Q: The target is a cysteine-rich CPCC domain-containing protein from Cellulomonas: MAGAYGWTTAPDADACRVCGWDLGEPGWTQEPQYVICPCCGAEAGVDDLDERMARAYLIRWIAGGGRWFAAAERPARWSLTSHLSRVGLSVSRAEFPRS

The starting binder is an antibody Fv: VH: DVQLQESGPSLVKPSQTLSLTCSVTGDSVRTGRWSWIRKFPGNRLEYMGYVFNRGYTDYNPSLKSRISITRDTSKNQYYLDLNSVTTEDTATYYCANRILDYWGQGTLVTVSA VL: DIVLTQSPATLSVTPGNSVSLSCRASQSVSFKLHWYQQKSHESPRLLIKYADTLASGIPSRFRGRGRGTRFRLSINSVETEDFGMYFCQQTGGLPFTFGGGTKLEIK

Modelled complex:
């Protein structure tokens, strides 16, 4: 089921499996729809095949500053901190990749 | 089987708006990524932009002040409008889907006085 | 913008021989790199998607490899129908960009 992560195995969920952004349509039905999340840039069926892949993408995205993939679509008052709080996601420093 | 076909004028005068239509069969423009690409003389390709997800768009920053990509789901068409063209906008224009699996045949647009 | 640099610009080959085409990205695009063929007077044709996945209907003599910033397209035993332009394209960052192309021509 959908977790605090925004990740879900339920078909037809509208939330991005990586960052929890509302796609406005399912990224997955019985098959991936290849929708690119405008927020984190994760592609349904490519970056989110399982929870481990989705989590790894999320960690890299946050470590890189959490910038909008489609910057022109970013809401004016959006911030990474408030987004992660709203969707119930967090990443500990221990999970960040070491450069 | 998805098919895309560009239509519109082949000659446009400088300072005018270039307007093209892509007619799509075999898939719906309501969802997915629907793109415009152009090829300049000399074989340089430029990704112009796309529309997807509830009409969200992303445009190449080099074109941002001049470009508009829209769609009409009832006609299953999407459109390119490029304002204030110059001779440097002379190119073959293509419409294409998602990861460019299917392309239209391309239409040459010449910008000339 | 992410710049894709293709090399060589022109590659001359005798049919039956194998070739490898290079595409280098100015910053990582992960595996979001795609290859297209364009013959004279035709639209581009998708060959390889996501670095290494053969597109539908493409002969198995085509092979893609790479991740990050360095990618290659290999053609095993080039056939006369393979001559033309080859472009790489990335979808790892906006705006999406194309490489300058490699012309594959008969030696």

Where do they meet?

A: Mostly on target loops and strands, where acidic Glu25, Glu43, Asp47 and Glu73 accompany hydrophobic Tyr34, Val46 and Phe69. Binder residues are marked HC or LC for heavy or light chain, and numbering is sequential along each chain. All structures and outcomes here come from computation rather than measurement.

Q: What does LC Tyr50 to Ile do?

A: It is computed to be strongly unfavorable. The tyrosine hydrogen-bonds to Glu43 and rests against Val46, while the mutant has no reliable placement on the target. Isoleucine probably cannot replace the ring and its hydroxyl.

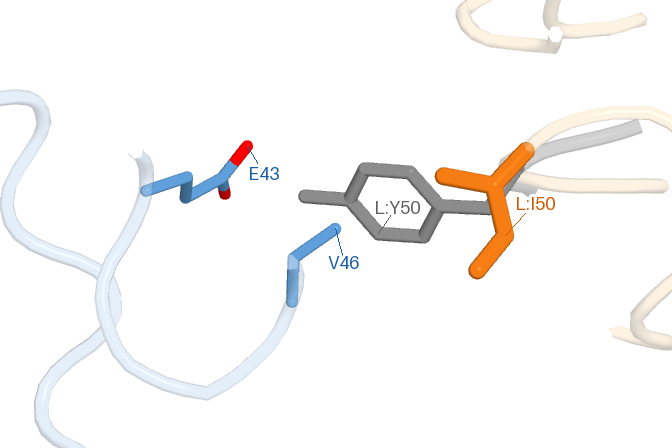
LC Tyr50 (gray) to Ile (orange), overlaid on the earlier pose, with target Glu43 and Val46 (blue). The close-ups each come from a single predicted structure, whose polar contacts are dashed; some don't hold up in repeat predictions, and the text doesn't count them.

Q: And HC Arg98 to Thr, HC Asp101 to Lys and LC Leu94 to Tyr together?

A: This mutant is computed to be very unfavorable. In the baseline, HC Arg98 meets Tyr34 and pairs with Glu43, LC Leu94 covers Phe69 and Ala70, and HC Asp101 has no stable contact. The mutant's binding mode is uncertain, and no single mutation can be blamed.

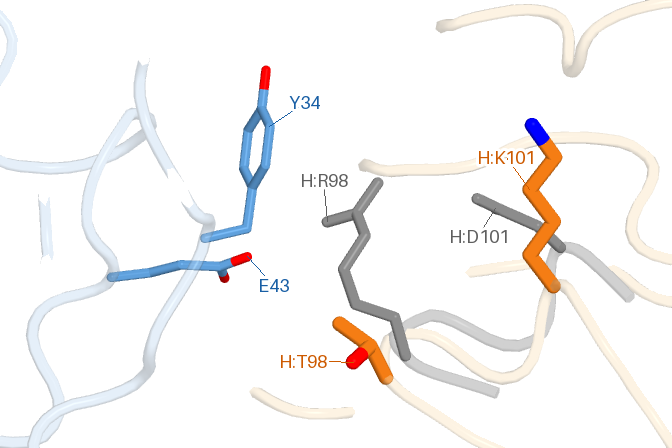
HC Arg98 to Thr and HC Asp101 to Lys, with Tyr34 and Glu43.

Q: LC Lys32 to Met?

A: That is computed to be highly unfavorable. The lysine forms salt bridges with Glu43 and Asp47, and no convincing complex emerges without it. Methionine is similar in size, so the charge likely matters.

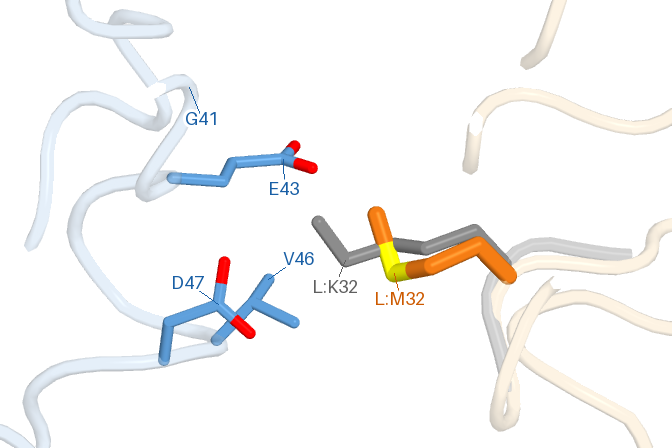
LC Lys32 to Met, overlaid on the earlier pose beside Glu43 and Asp47.

Q: What about LC Leu94 to Thr?

A: Threonine is computed to be unfavorable. It still touches Phe69 and adds a hydrogen bond to its backbone, but gives up Ala70. LC Lys32 also loses its Glu43 salt bridge, and gains elsewhere apparently do not compensate.

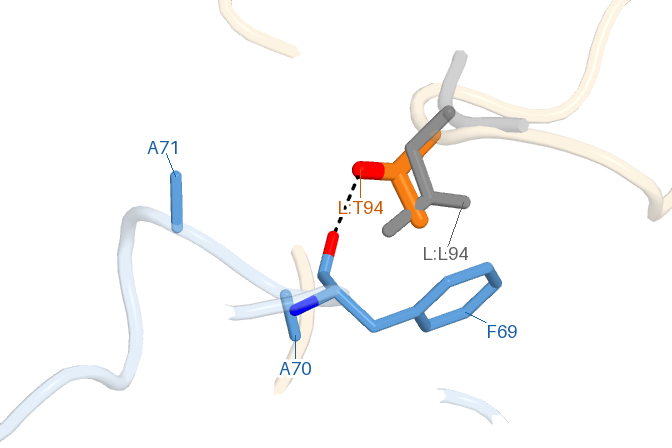
LC Leu94 to Thr, with Phe69 and Ala70.

Q: HC Arg98 to Leu?

A: The change is computed to be about neutral, so the baseline stays. Leucine keeps neither the Glu43 salt bridge nor the Tyr34 contact, but HC Ile99 now lies against Tyr34, perhaps offsetting the loss.

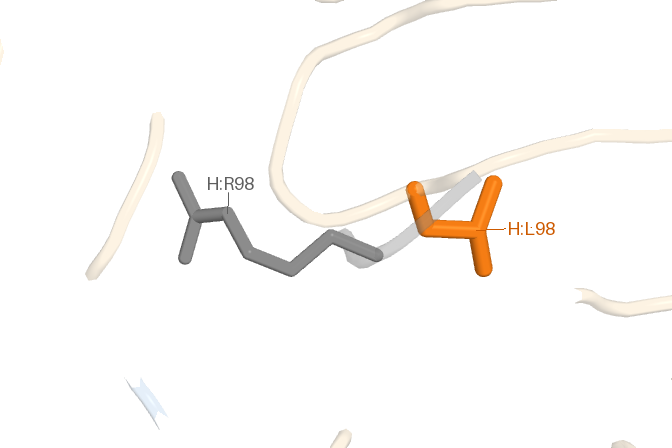
HC Arg98 to Leu, with the old binder overlaid on the new pose.

Q: How does HC Asn53 to Ser fare?

A: It is computed to be favorable and becomes the baseline. Asparagine only leans on Glu25. The smaller serine seems to fit closer, hydrogen-bonding to the Leu23 backbone, nestling against Gly24 and Glu25, and bonding to Glu25 through its own backbone. The HC Gly32 backbone also engages Glu25, and HC Arg33 pairs with Glu43.

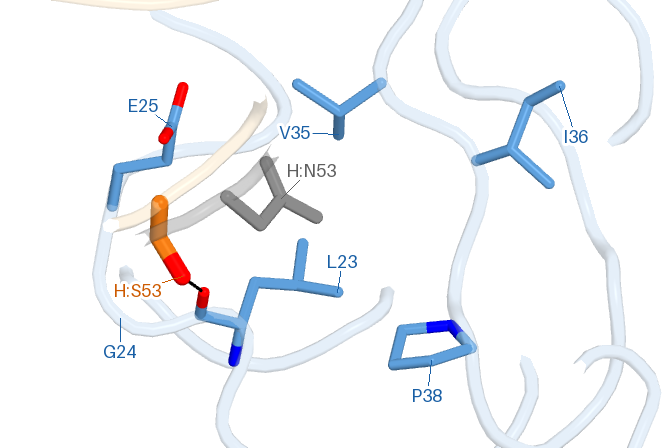
HC Asn53 to Ser, with Leu23, Gly24 and Glu25.

Q: And HC Ser53 to Phe?

A: Phenylalanine is computed to be unfavorable. It touches Glu25 but makes none of serine's hydrogen bonds, plausibly because it lacks a hydroxyl and is too bulky to sit as close.

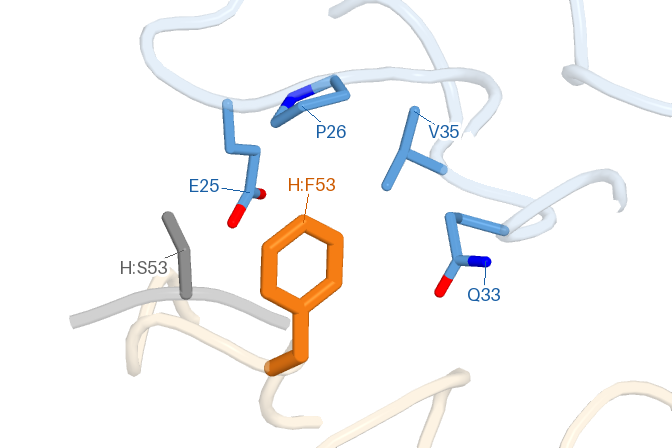
HC Ser53 to Phe near Glu25 and Val35, with the old binder overlaid on the new pose.

Q: LC Tyr50 to Glu?

A: This is computed to be strongly unfavorable. The tyrosine's hold on Glu43 and Val46 gives way to no dependable arrangement. As with isoleucine, the ring and hydroxyl are gone, and Glu43 may also repel the new charge.

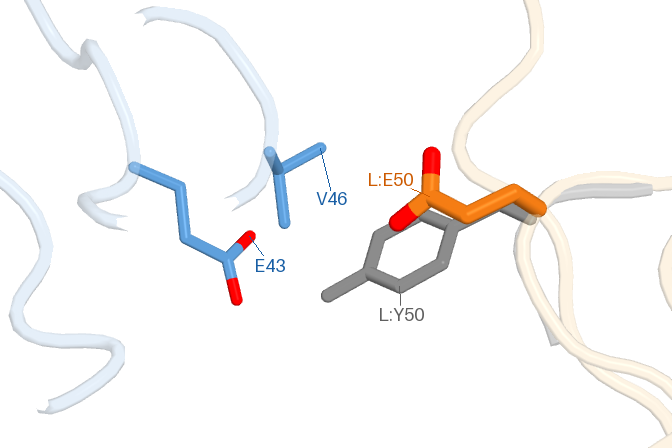
LC Tyr50 to Glu, overlaid on the earlier pose beside Glu43 and Val46.

Q: What happens with HC Thr31 to Ser?

A: The mutation is computed to be unfavorable. Threonine contacts Glu25 and hydrogen-bonds to Gln33, whereas serine only grazes Gln33. The methyl group may supply packing and orient the hydroxyl.

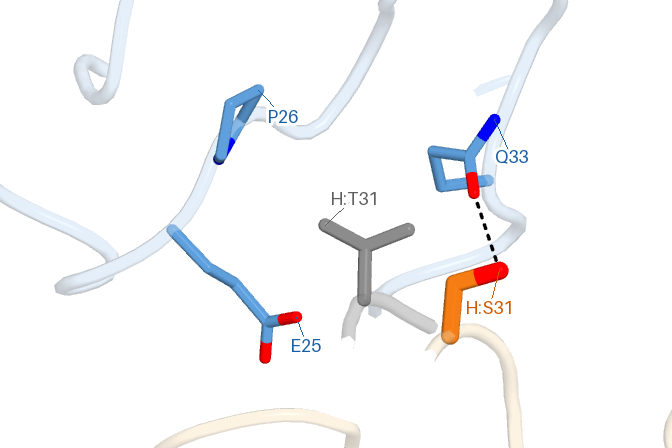
HC Thr31 to Ser, with Glu25 and Gln33.

Q: HC Arg30 to Lys, HC Gly32 to Leu and HC Ser53 to Gly?

A: Together they are computed to be unfavorable. HC Arg30 has little contact to lose, but HC Leu32 lacks the backbone bond to Glu25, and HC Gly53 drops Leu23 and Gly24. HC Thr31 loses its contacts too. The mutations' separate effects are unresolved.

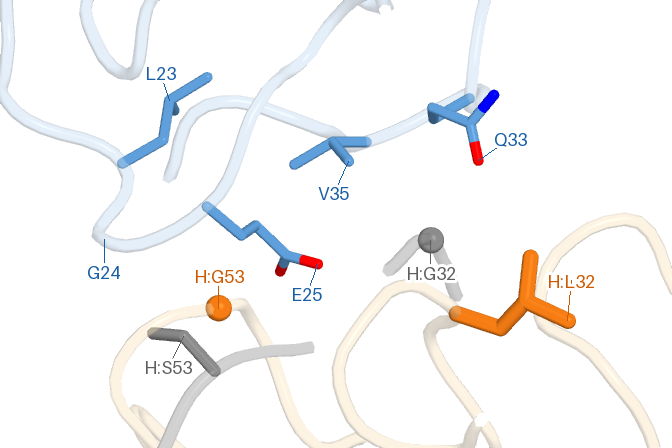
HC Ser53 to Gly and HC Gly32 to Leu, with Leu23, Gly24 and Glu25.

Q: LC Leu94 to Trp?

A: Tryptophan is computed to be very unfavorable. Leucine fits against Phe69 and Ala70, but this mutant cannot be placed with confidence. Taken with threonine, that suggests a preference for a medium-sized hydrophobic side chain.

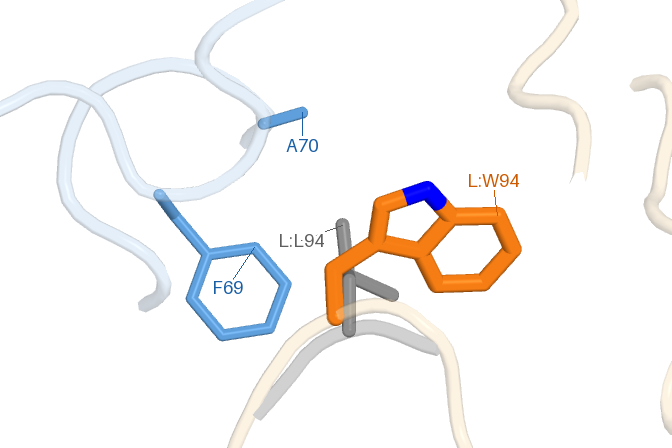
LC Leu94 to Trp, with Phe69 and Ala70.

Q: What of HC Gly32 to Arg, HC Arg33 to Ile and LC Leu94 to Asn?

A: The combination is computed to be unfavorable. HC Arg32 loses the backbone bond to Glu25, and HC Ile33 trades Ile36 and the Glu43 salt bridge for Val35. LC Asn94 still reaches Phe69 and Ala70. HC Thr31 again disengages, so a disturbed first HC loop may contribute.

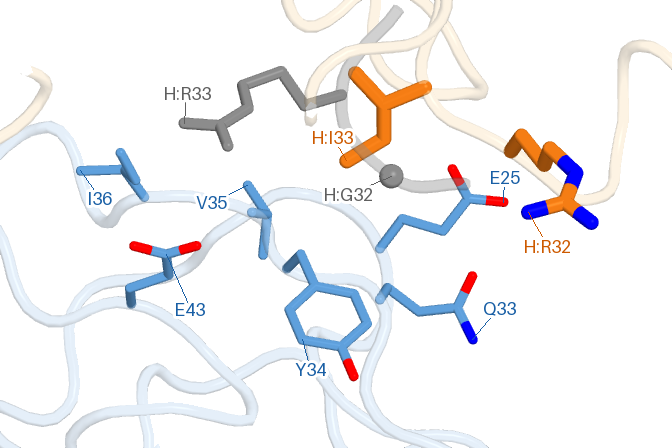
HC Arg33 to Ile and HC Gly32 to Arg, with Glu25, Val35 and Glu43.

Q: HC Phe52 to Arg?

A: Computed to be favorable, this mutant becomes the baseline. Phenylalanine lies against Glu25, Val35 and Pro38, while arginine hydrogen-bonds to the Leu23 backbone and forms a salt bridge with Glu73. The binder shifts, pairing HC Arg54 with Asp22 but separating HC Thr31 from Gln33 and HC Arg33 from Glu43. A long, positive side chain appears to suit this acidic surface.

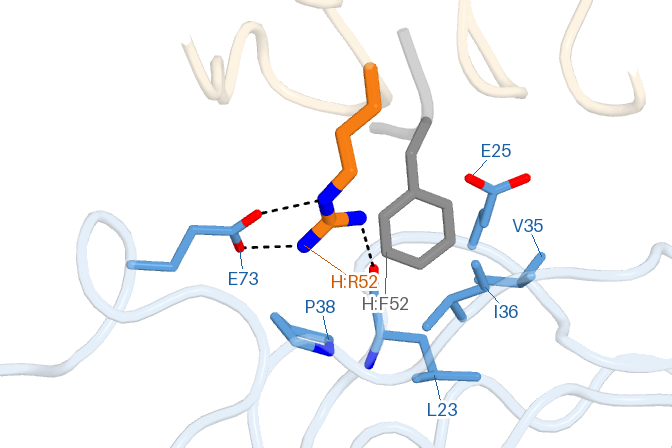
HC Phe52 to Arg, with Leu23, Glu25, Val35 and Glu73.

Q: HC Arg33 to Tyr, HC Arg52 to Phe and HC Tyr56 to Arg?

A: That set is computed to be strongly unfavorable. HC Tyr33 gains a hydrogen bond to the Ile36 backbone, and HC Arg56 a salt bridge to Glu73. However, HC Phe52 leaves Leu23 and Glu73 for Glu25 and Val35, the binder moves, and HC Arg54 loses Asp22. Removing HC Arg52 is a plausible cause.

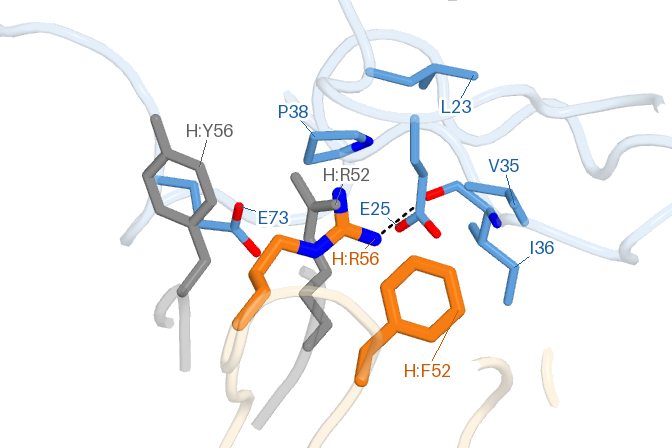
HC Arg52 to Phe and HC Tyr56 to Arg, with Leu23, Glu25 and Glu73.

Q: How about HC Gly32 to Gln alone?

A: It is computed to be highly unfavorable. The backbone bond to Glu25 disappears, and glutamine merely brushes Gln33. Leucine and arginine lose that bond too, suggesting that the loop needs glycine's small size or flexibility.

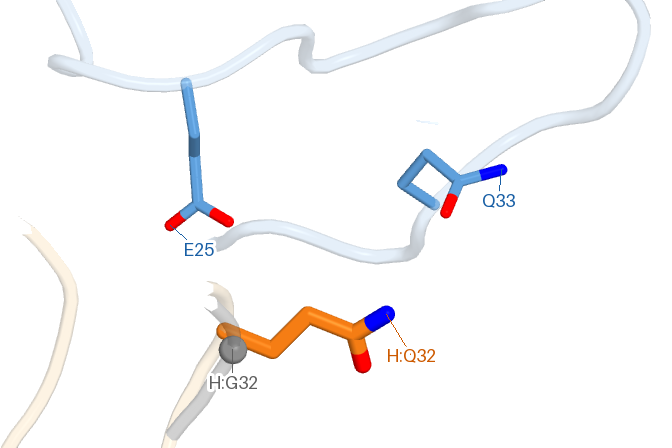
HC Gly32 to Gln, with Glu25 and Gln33.

Q: HC Arg33 to Tyr, HC Tyr56 to Arg and LC Phe31 to Val?

A: This trio is computed to be favorable and joins the baseline. HC Tyr33 replaces faint contacts with a hydrogen bond to the Ile36 backbone. HC Arg56 rests on Glu73 as tyrosine does, and LC Val31 skims Val46, where phenylalanine has no stable contact. None earns sole credit, though the contrast with the similar trio again points to keeping HC Arg52.

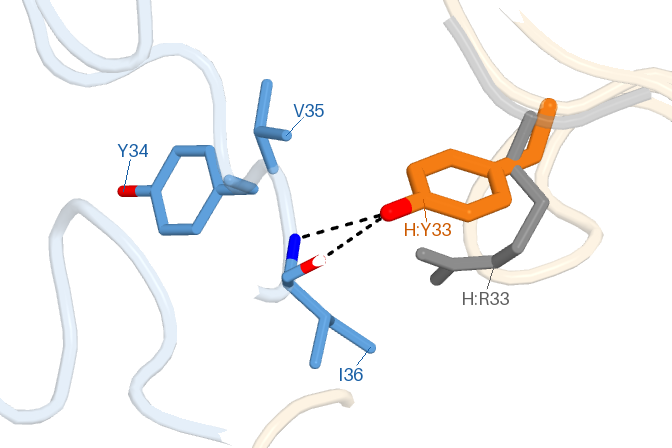
HC Arg33 to Tyr, with Tyr34, Val35 and Ile36.

Q: And HC Tyr33 to Asn?

A: Asparagine is computed to be very unfavorable. Probably too short to reach Ile36, it loses that hydrogen bond and only grazes Glu25. HC Thr31, HC Gly32 and HC Ser53 also lose contacts with Glu25, and HC Asp58 comes near the like-charged Glu73.

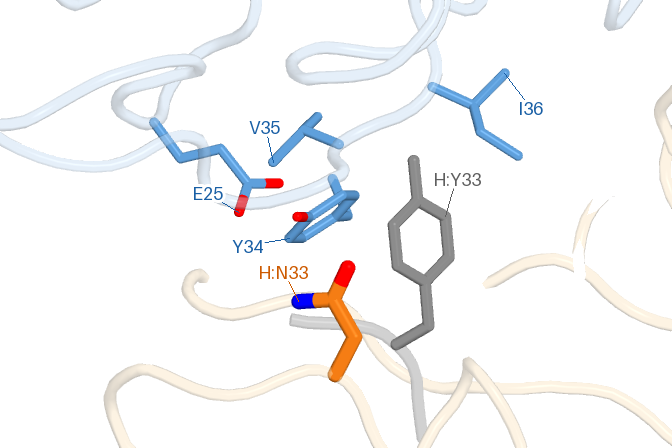
HC Tyr33 to Asn, with Glu25 and Ile36.

Q: Which design is best overall?

A: The one with HC Arg33 to Tyr, HC Phe52 to Arg, HC Asn53 to Ser, HC Tyr56 to Arg and LC Phe31 to Val. It is computed to be far more favorable than the start, with a confidently predicted interface: VH: DVQLQESGPSLVKPSQTLSLTCSVTGDSVRTGYWSWIRKFPGNRLEYMGYVRSRGRTDYNPSLKSRISITRDTSKNQYYLDLNSVTTEDTATYYCANRILDYWGQGTLVTVSA VL: DIVLTQSPATLSVTPGNSVSLSCRASQSVSVKLHWYQQKSHESPRLLIKYADTLASGIPSRFRGRGRGTRFRLSINSVETEDFGMYFCQQTGGLPFTFGGGTKLEIK

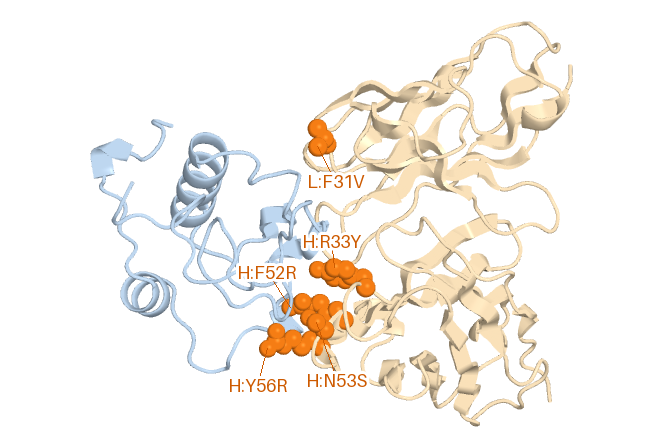
The final complex, with the target pale blue, the binder pale orange and mutated side chains as orange spheres.

Q: What does this target want from a binder?

A: The predictions favor positive charges placed against its acids: LC Lys32 at Glu43 and Asp47, HC Arg52 at Glu73, and HC Arg54 at Asp22. Around Glu25 they favor the small residues HC Thr31, HC Gly32 and HC Ser53. Tyrosines supply hydrogen bonds, LC Tyr50 to Glu43 and HC Tyr33 to the Ile36 backbone, while medium-sized, hydrophobic LC Leu94 covers Phe69 and Ala70. They argue against bulk at HC positions 32 and 53, neutralizing LC Lys32, shortening either tyrosine, and a small polar or large aromatic residue at LC position 94.